Engineer: The target is the Aminomethyltransferase family protein from Pseudomonadota, possibly one domain of it.
Target sequence: MVARSQYRGTIKRRTVLAHTAQAHAGVEVFHSEDPNQPCGMVVNAAAAPEGGVDCLVQLKLGALDTGSVHVGSPHGPTLAFLPLPYPLPAQTP
The binder is a nanobody, numbered sequentially along the chain shown.
Starting binder sequence: DVQLQASGGGSVQAGGSLRLSCVASQNVIYPGLLGWYRQVPGSQRERVALIIHEETEYAGSVEGRFTISRDNAKNSIYLQMNNLKPEDSAVYYCRALYYGPYWGQGTQVTVSS

This is the structural model for those sequences.
Amino acid sequence: MVARSQYRGTIKRRTVLAHTAQAHAGVEVFHSEDPNQPCGMVVNAAAAPEGGVDCLVQLKLGALDTGSVHVGSPHGPTLAFLPLPYPLPAQTP
Amino acid sequence: DVQLQASGGGSVQAGGSLRLSCVASQNVIYPGLLGWYRQVPGSQRERVALIIHEETEYAGSVEGRFTISRDNAKNSIYLQMNNLKPEDSAVYYCRALYYGPYWGQGTQVTVSS
Repeated sequence: MVARSQYRGTIKRRTVLAHTAQAHAGVEVFHSEDPNQPCGMVVNAAAAPEGGVDCLVQLKLGALDTGSVHVGSPHGPTLAFLPLPYPLPAQTP
Repeated sequence: DVQLQASGGGSVQAGGSLRLSCVASQNVIYPGLLGWYRQVPGSQRERVALIIHEETEYAGSVEGRFTISRDNAKNSIYLQMNNLKPEDSAVYYCRALYYGPYWGQGTQVTVSS
């Protein structure tokens, strides 16, 4: 039997902070170069003070490569990835 | 506007080493989404190494040979490349994904047999 779609290796996922026009928890996200299946999901979202939504998004690692990530459908609003709100010093606890 | 300037490329024999540097015009290097990608003509850019917050990720083809690091005080990220192979020949691009993707201009690495 040729290799199954289920590899021994796990598809790696990462959670990142992003800004977008509209999003809510549970909405799937889609990569421009693989539009027929989701590449991740919004984990949490909050209204941004300057408009739109800031959200935590769990993505397949490959979705961070070239191309764009869209909320809700391949044609939805794009994610703009954000840094942490502050530089965090090393924390002992 | 963030500008990324990559440097340190060059020609080297197989088995050799190079160290790439990427300097940012602003403080976008602290913990977050930073990386190195490479491209050969006719192909898409491929991921070589990423820093995602406090974690690092490497392409399987370079793991154990390449090391990504950063120096927040110098607004810089680095790629130490050891035991280079001809298939590592490419233009190497640094990238910051904060608030839209920023790319460096690229630096050529050429590895001879």
Every structure and every outcome discussed here is computed, not measured at the bench. The first variant pairs E57L in CDR2 with Y99K in CDR3. What do the old residues touch, and what happens?

Analyst: In the parent, binder Glu57 forms salt bridges with target Lys12 and Arg14 and also lies against Leu61. Binder Tyr99 covers target Leu82 and shares a backbone-to-backbone H-bond with Phe81. By the model, the variant is about as likely to bind as the parent, so the parent stays. Leu57 still contacts target Arg14 and Leu61, while Lys99 only grazes Phe81. Binder Pro31 gains target Pro83, and binder Leu33 loses Val16. Greasy contact from Leu57 may offset some of the lost charge pairing.

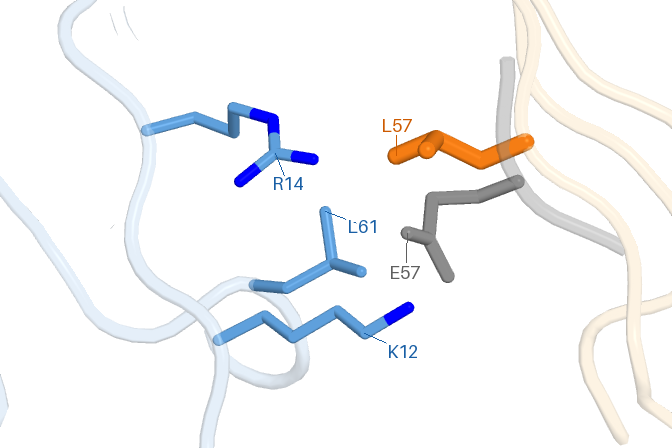
Close-up of E57L, with the old side chain in gray, the new one in orange, and target residues Lys12, Arg14 and Leu61 in blue. The close-ups each come from a single predicted structure, whose polar contacts are dashed; the discussion ignores those that don't recur across predictions.

Engineer: Next come two CDR3 substitutions, R95T and L97I. What is at stake there?

Analyst: Binder Arg95 uses its side chain to H-bond the backbone of target Leu64 and Asp65, and it also lies against Asp65. Binder Leu97 sits against target Leu64 and Phe81. With both changed, the variant is less likely to bind, by the model, and the parent is kept. The predicted placement is too uncertain to assign new contacts. Threonine is shorter than arginine and uncharged, so losing the reach to Asp65 is a plausible cause, but the pair cannot be separated.

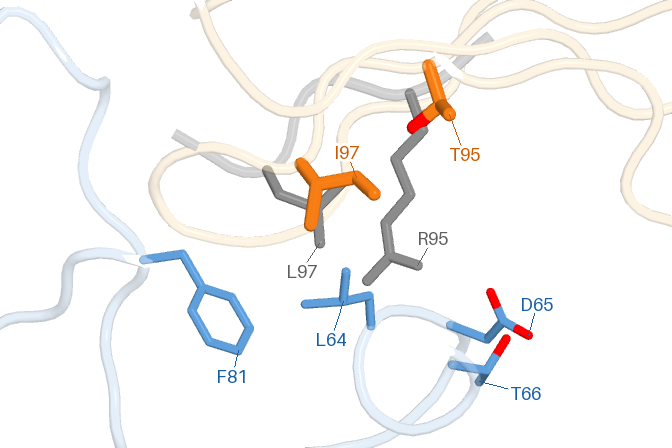
Close-up of R95T and L97I with target residues Leu64, Asp65, Thr66 and Phe81.

Engineer: What about larger aromatics in the same loop, L97F with Y98W?

Analyst: Leu97 starts against target Leu64 and Phe81, and binder Tyr98 against target Leu82 and Pro83. The model sees no real difference in the likelihood of binding, and the parent carries on unchanged. Phe97 keeps both of leucine's contacts; Trp98 keeps Pro83 but not Leu82. Elsewhere, binder Tyr99 picks up target His19 and Glu57 no longer rests on Lys12. Both new side chains are still large and mostly nonpolar, which probably suits this greasy surface.

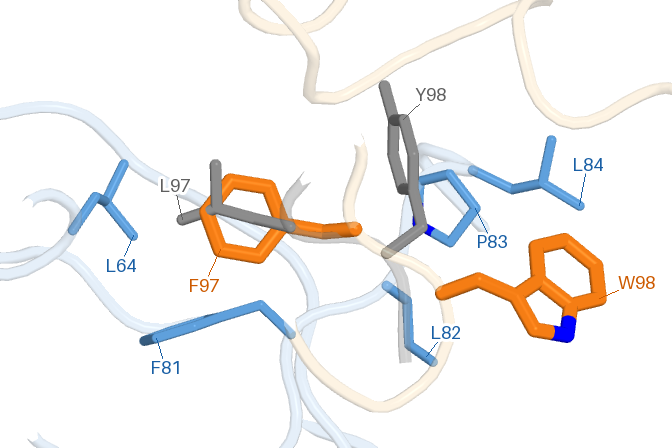
Close-up of L97F and Y98W with target residues Leu64, Phe81, Leu82, Pro83 and Leu84.

Engineer: Now I52M in CDR2 together with L97N in CDR3. What do these two residues do beforehand?

Analyst: Binder Ile52 lies against target Arg14, and Leu97 again covers Leu64 and Phe81. This variant is less likely to bind than the parent, by the model, so neither substitution is adopted. No dependable placement emerges for either new side chain. Asparagine is polar where leucine met nonpolar residues, which may contribute, though the methionine could matter too.

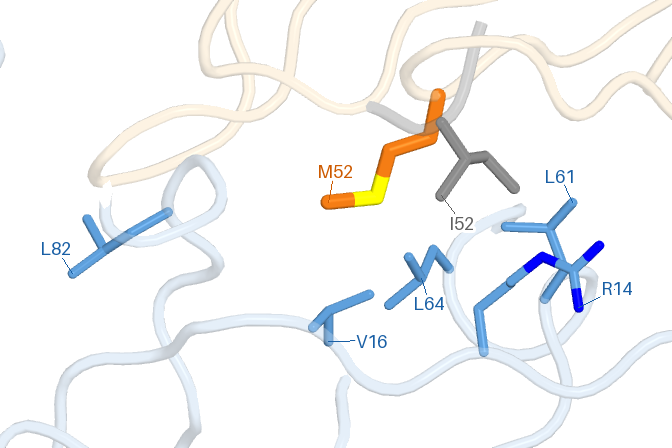
Close-up of I52M with target residues Arg14, Val16, Leu61, Leu64 and Leu82.

Engineer: The following variant carries L33Y in CDR1 and L50E in CDR2. Where do those leucines sit?

Analyst: Binder Leu33 rests on target Val16 and Phe81, while binder Leu50 has only a light touch on Leu61. The predicted chance of binding drops, and the parent remains as it was. The model does not place the new side chains reliably, so their contacts stay unknown. Glutamate puts a charge beside a greasy leucine, a possible penalty, but tyrosine's share of the loss is unresolved.

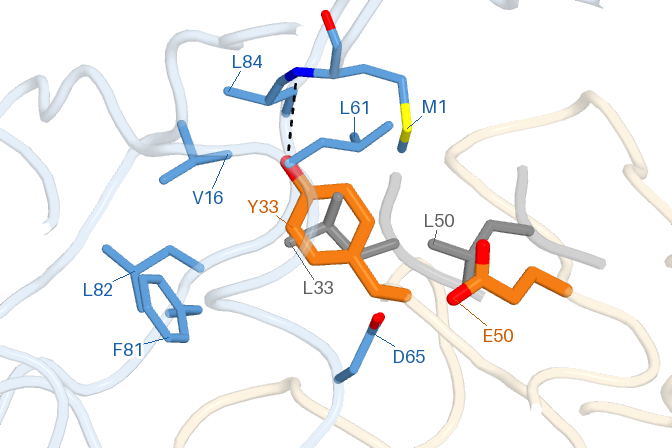
Close-up of L33Y and L50E with target residues Met1, Val16, Leu61, Asp65, Phe81, Leu82 and Leu84.

Engineer: Consider Y30R in CDR1 with I52L in CDR2. What do we have there now?

Analyst: Binder Tyr30 lies on target Pro83, and Ile52 on Arg14. The variant comes out level with the parent in predicted likelihood of binding, so nothing is carried forward. Arg30 holds no lasting contact with the target. Leu52 keeps Arg14 and adds Leu64, and binder Tyr99 gains Ala80. Leucine is close to isoleucine in size and greasiness, which probably explains why position 52 tolerates it.

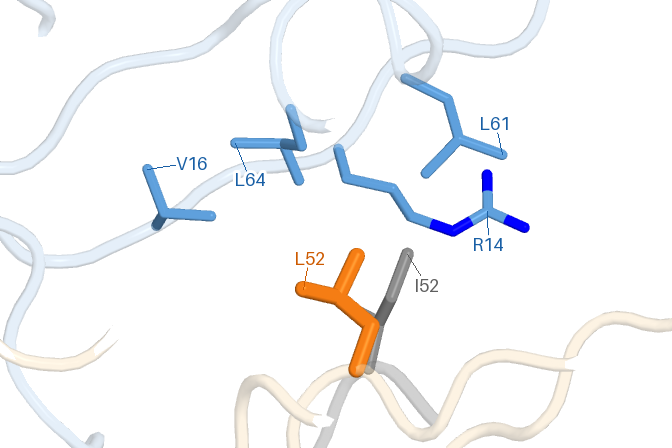
Close-up of I52L with target residues Arg14, Val16, Leu61 and Leu64.

Engineer: E57F and Y98F go in together next. What could each one give up?

Analyst: Glu57 has its salt bridges to target Lys12 and Arg14 plus contact with Leu61; Tyr98 has Leu82 and Pro83. The variant is less likely to bind, by the model, and the parent holds. Its placement is too uncertain to read contacts from. Phenylalanine at 57 removes the negative charge facing two basic residues, a reasonable suspect. Still, Leu57 was tolerated earlier in another pairing, so lost charge alone may not be the whole story.

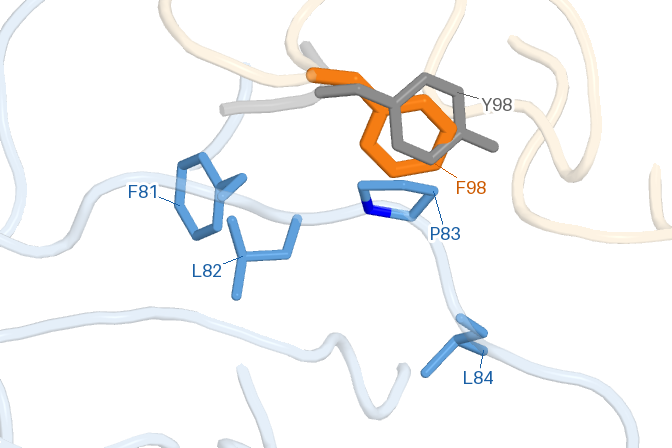
Close-up of Y98F with target residues Phe81, Leu82, Pro83 and Leu84.

Engineer: Here is a single substitution, Y30Q. Does the tyrosine's contact matter?

Analyst: Tyr30 rests on target Pro83. Replacing it leaves the variant about as likely to bind as the parent, by the model, and the parent is retained. Gln30 makes no stable contact with the target. Since this change stands alone, it suggests that the Tyr30 contact adds little in this background.

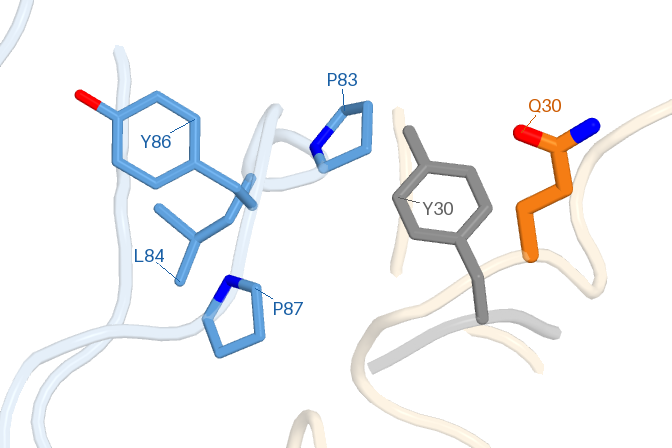
Close-up of Y30Q with target residues Pro83, Leu84, Tyr86 and Pro87.

Engineer: Another single substitution: H53Y in CDR2. What does the histidine do?

Analyst: Binder His53 lies against target Leu84 and nothing more. The variant is more likely to bind, by the model, and becomes the new parent, carrying H53Y. Tyr53 reaches target Val16, Pro83 and Leu84, and its side chain H-bonds the backbone of Leu17 and Leu82. Binder Pro31 also gains Leu84. Tyrosine combines a broad aromatic ring with a polar hydroxyl, so it can plausibly serve both the greasy patch and the exposed backbone.

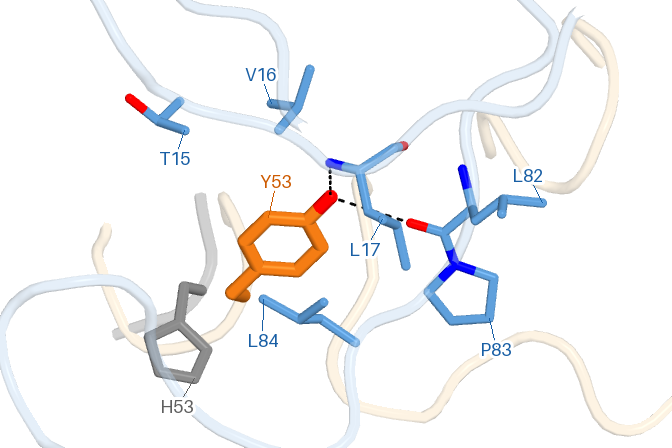
Close-up of H53Y with target residues Thr15, Val16, Leu17, Leu82, Pro83 and Leu84.

Engineer: Starting from the H53Y parent, L33A and L50M are combined. What are the leucines touching now?

Analyst: Leu33 covers target Val16 and Phe81, and Leu50 lies against Leu61. The model rates this variant less likely to bind, so the H53Y parent stands. Ala33 has no steady contact with the target, and Met50 just brushes Leu61. Alanine is probably too small to fill leucine's place, though the weaker contact at 50 may add to the loss.

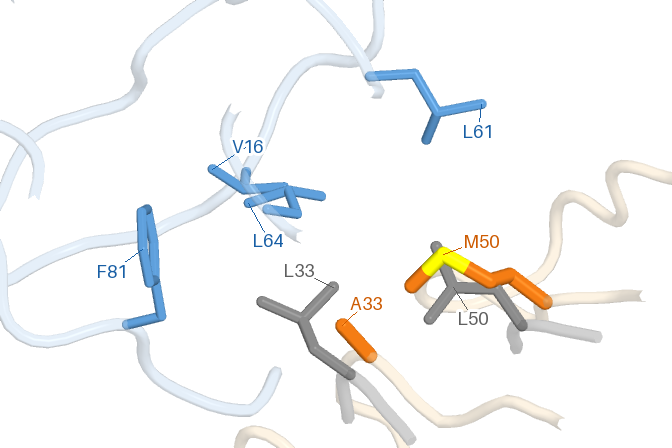
Close-up of L33A and L50M with target residues Val16, Leu61, Leu64 and Phe81.

Engineer: L33A appears again, this time with R95Y. What does the pair replace?

Analyst: Leu33 supplies the contacts with target Val16 and Phe81. Arg95 H-bonds the backbone of Leu64 and Asp65 through its side chain and rests on Asp65. The variant is far less likely to bind, by the model, and the parent is unchanged. No trustworthy placement is predicted. Tyrosine lacks arginine's positive charge beside Asp65, which may hurt, on top of the shrunken side chain at 33.

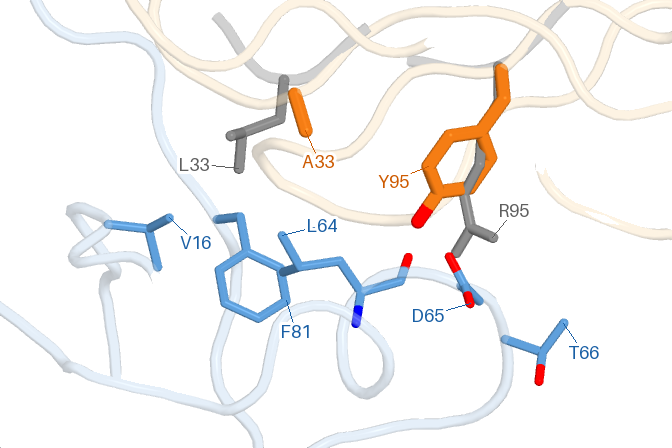
Close-up of L33A and R95Y, the variant laid onto the earlier design's pose, with target residues Val16, Leu64, Asp65, Thr66 and Phe81.

Engineer: What does the model make of E57R on its own?

Analyst: Glu57 forms salt bridges with target Lys12 and Arg14 and touches Lys12 and Leu61. Reversing its charge makes the variant far less likely to bind, by the model; the parent keeps Glu57. The new arginine has no reliable predicted placement. The likely cause is repulsion, because a positive side chain now faces two positive target residues.

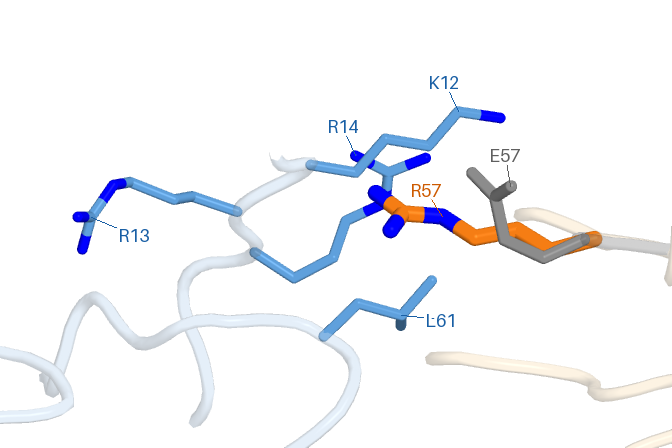
Close-up of E57R, the variant laid onto the earlier design's pose, with target residues Lys12, Arg13, Arg14 and Leu61.

Engineer: Next, L33Y with Y98F. What contacts are in play?

Analyst: Leu33 meets target Val16 and Phe81; Tyr98 rests on Pro83. The variant is less likely to bind than the parent, by the model, so both substitutions are dropped. Tyr33 moves to Leu64 and gains an H-bond to Asp65, while Phe98 keeps Pro83. The new H-bond evidently does not rescue the pair. Losing the greasy contacts of Leu33 is one possible reason.

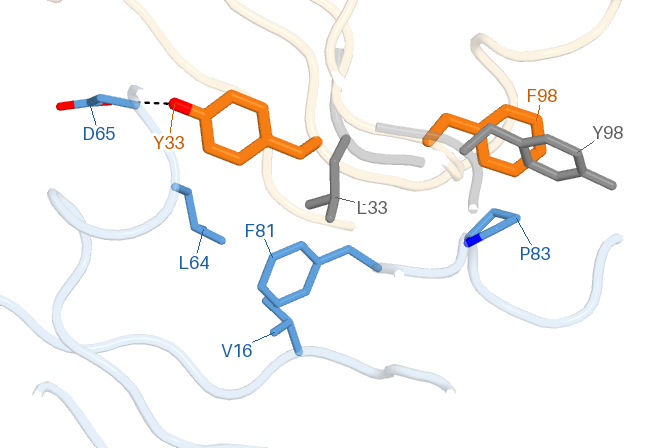
Close-up of L33Y and Y98F with target residues Val16, Leu64, Asp65, Phe81 and Pro83.

Engineer: P31T in CDR1 and Y99R in CDR3 come as a pair. What do the originals contribute?

Analyst: Pro31 lies on target Leu84 and shares a backbone-to-backbone H-bond with it. Tyr99 has the same kind of H-bond with Phe81 and covers Leu82. The variant is more likely to bind, by the model, so the parent now carries H53Y, P31T and Y99R. Thr31 contacts Pro83 instead, and Arg99 retains both of tyrosine's contacts. Binder Leu33 loses Phe81. These contacts do not explain the gain, and it cannot be assigned to either substitution.

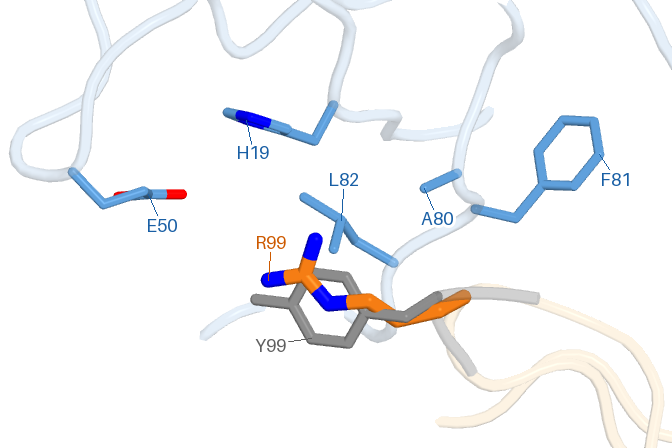
Close-up of Y99R with target residues His19, Glu50, Ala80, Phe81 and Leu82.

Engineer: On that parent, what follows from L50V plus R99V?

Analyst: Leu50 rests on target Leu61, and Arg99 combines its Phe81 backbone H-bond with contact on Leu82. The variant is less likely to bind, by the model, and the parent keeps Leu50 and Arg99. Val50 has no steady target contact. Val99 preserves the backbone H-bond but not the Leu82 contact. Binder Tyr30 gains a backbone-to-backbone H-bond with Leu84, and Leu33 gains Leu64. Valine is smaller than either original, so lost coverage is a sensible inference.

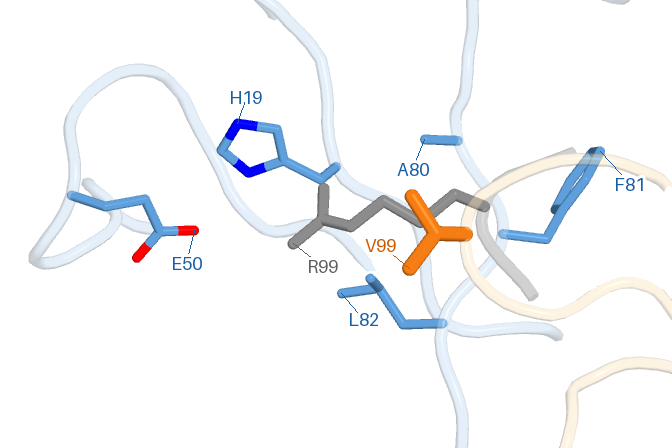
Close-up of R99V with target residues His19, Glu50, Ala80, Phe81 and Leu82.

Engineer: Then E57K with Y98W. What is there before the change?

Analyst: Glu57 has salt bridges to target Lys12 and Arg14 and contact with Lys12 and Leu61, while Tyr98 sits on Pro83. By the model, this variant is far less likely to bind, and the parent stays put. Lys57 lies near target Arg14 with the same charge. Trp98 still contacts Pro83, and binder Arg99 gains a salt bridge with target Glu50. Charge repulsion at 57 is the likeliest cause, in keeping with the single E57R variant.

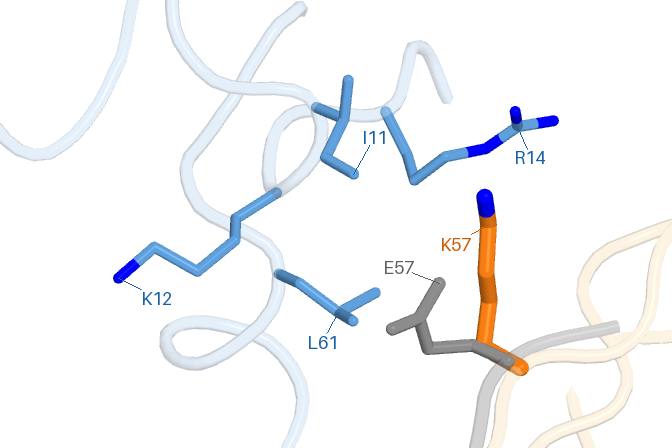
Close-up of E57K with target residues Ile11, Lys12, Arg14 and Leu61.

Engineer: I29V in CDR1 and E54D in CDR2 are tried together. Do these residues reach the target?

Analyst: Binder Ile29 has no steady contact; binder Glu54 lies against target Leu88. The variant is more likely to bind, by the model, and both substitutions join the parent. Val29 still makes no steady contact, and Asp54 only skims Pro87 and Leu88. Nearby, binder Tyr53 gains Leu88, while Glu55 gains contact with Gln91 and H-bonds its backbone. Shorter Asp54 may leave room for these neighbours, but the pair is not separated.

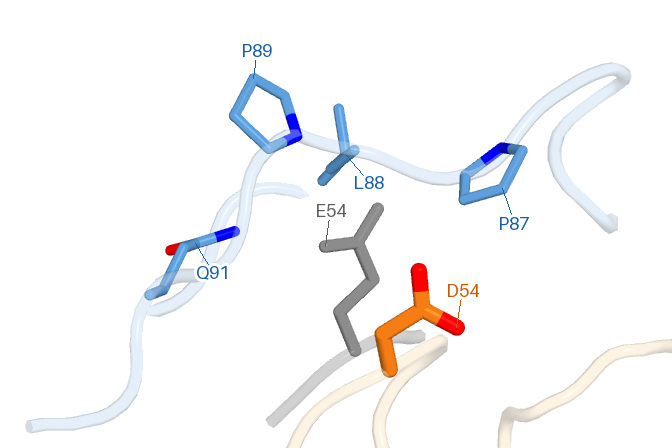
Close-up of E54D with target residues Pro87, Leu88, Pro89 and Gln91.

Engineer: Now L33D by itself. What does Leu33 touch in this parent?

Analyst: Only lightly, it meets target Val16, Phe81 and Leu82. The variant is far less likely to bind, by the model, and Leu33 is retained. Asp33 merely skims Leu64, and the whole predicted pose shifts. Tyr30 trades Pro83 for Pro87 and a backbone-to-backbone H-bond with Leu88; binder Arg70 also reaches Leu88. Leu50 loses Leu61, and Tyr53 loses Leu88. A negative charge probably fits poorly among these nonpolar residues.

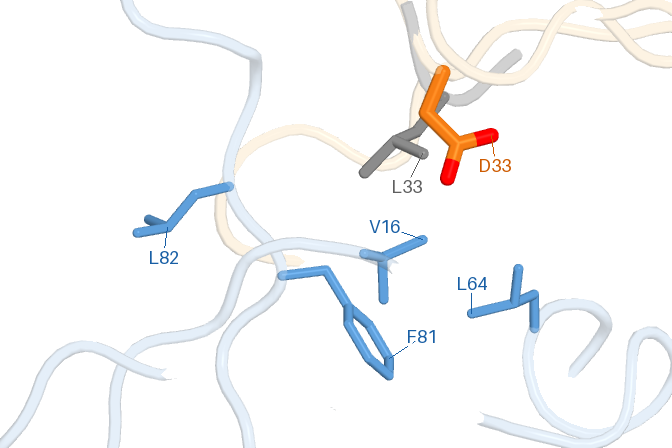
Close-up of L33D with target residues Val16, Leu64, Phe81 and Leu82.

Engineer: And Y30A with L97T?

Analyst: Tyr30 rests on target Pro83, and Leu97 on Leu64. The variant is less likely to bind, by the model, so the parent is kept. Ala30 has no steady contact, Thr97 touches Phe81 rather than Leu64, and Glu55 loses its contact with Gln91. Threonine is smaller and more polar than leucine, a plausible weakness here, although Ala30 may also contribute.

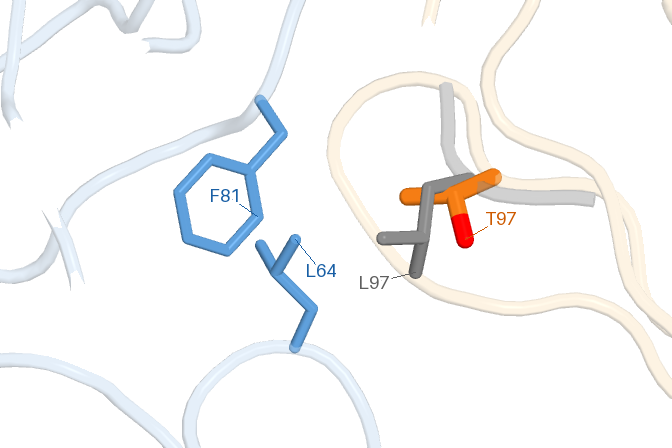
Close-up of L97T with target residues Leu64 and Phe81.

Engineer: Which design stands at the end, and how does it compare with the start?

Analyst: The best design carries I29V, P31T, H53Y, E54D and Y99R. It is far more likely to bind than the starting design, by the model, though its predicted interface earns only moderate confidence.
Final binder sequence: DVQLQASGGGSVQAGGSLRLSCVASQNVVYTGLLGWYRQVPGSQRERVALIIYDETEYAGSVEGRFTISRDNAKNSIYLQMNNLKPEDSAVYYCRALYRGPYWGQGTQVTVSS

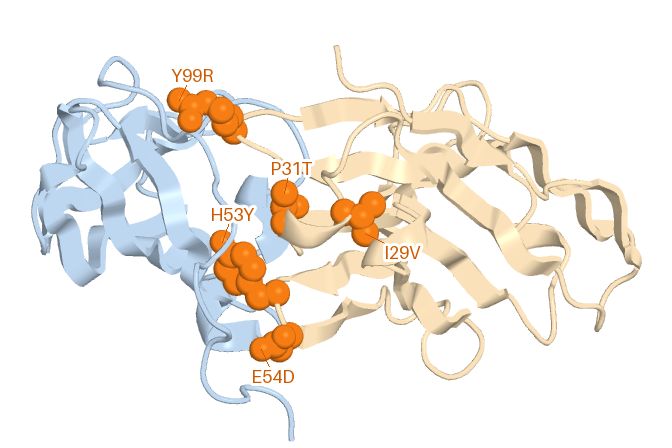
The whole final complex, with the target in pale blue, the binder in pale orange, and the side chains that differ from the start as orange spheres.

Engineer: What does this target want from a binder?

Analyst: The predictions favor matching two charged spots around a greasy centre. At the basic spot, target Lys12 and Arg14 favor an acidic residue at binder position 57. Leucine is tolerated in one pairing, but lysine and arginine should be avoided. Glu55 also pairs with Arg14, though it is never varied. At the acidic spot, target Asp65 is met by Arg95, Arg47 and Tyr37. Keeping Arg95 is the cautious choice, since both replacements fare worse, but always alongside another change. Arg47 and Tyr37 are untested.

In the centre, position 33 favors leucine. Aspartate alone is strongly disfavored, and the alanine and tyrosine variants also lose, though in pairs. Position 97 favors a large nonpolar side chain: phenylalanine holds level in its pair, while variants with asparagine or threonine lose. Even isoleucine appears in a losing pair, so shape may matter too. Leu50 is best left alone, with the same caveat about pairs. Position 52 accepts leucine in place of isoleucine.

Tyrosine at 53 is the clearest gain, because it is tested alone: it offers an aromatic surface and an H-bond to the target's backbone. Arginine at 99 belongs to a winning pair, but its own share is unknown, as are those of Thr31, Val29 and Asp54. Position 30 looks permissive, since glutamine alone changes nothing. At 98, an aromatic contact with Pro83 persists in several variants, but no substitution there is tested alone.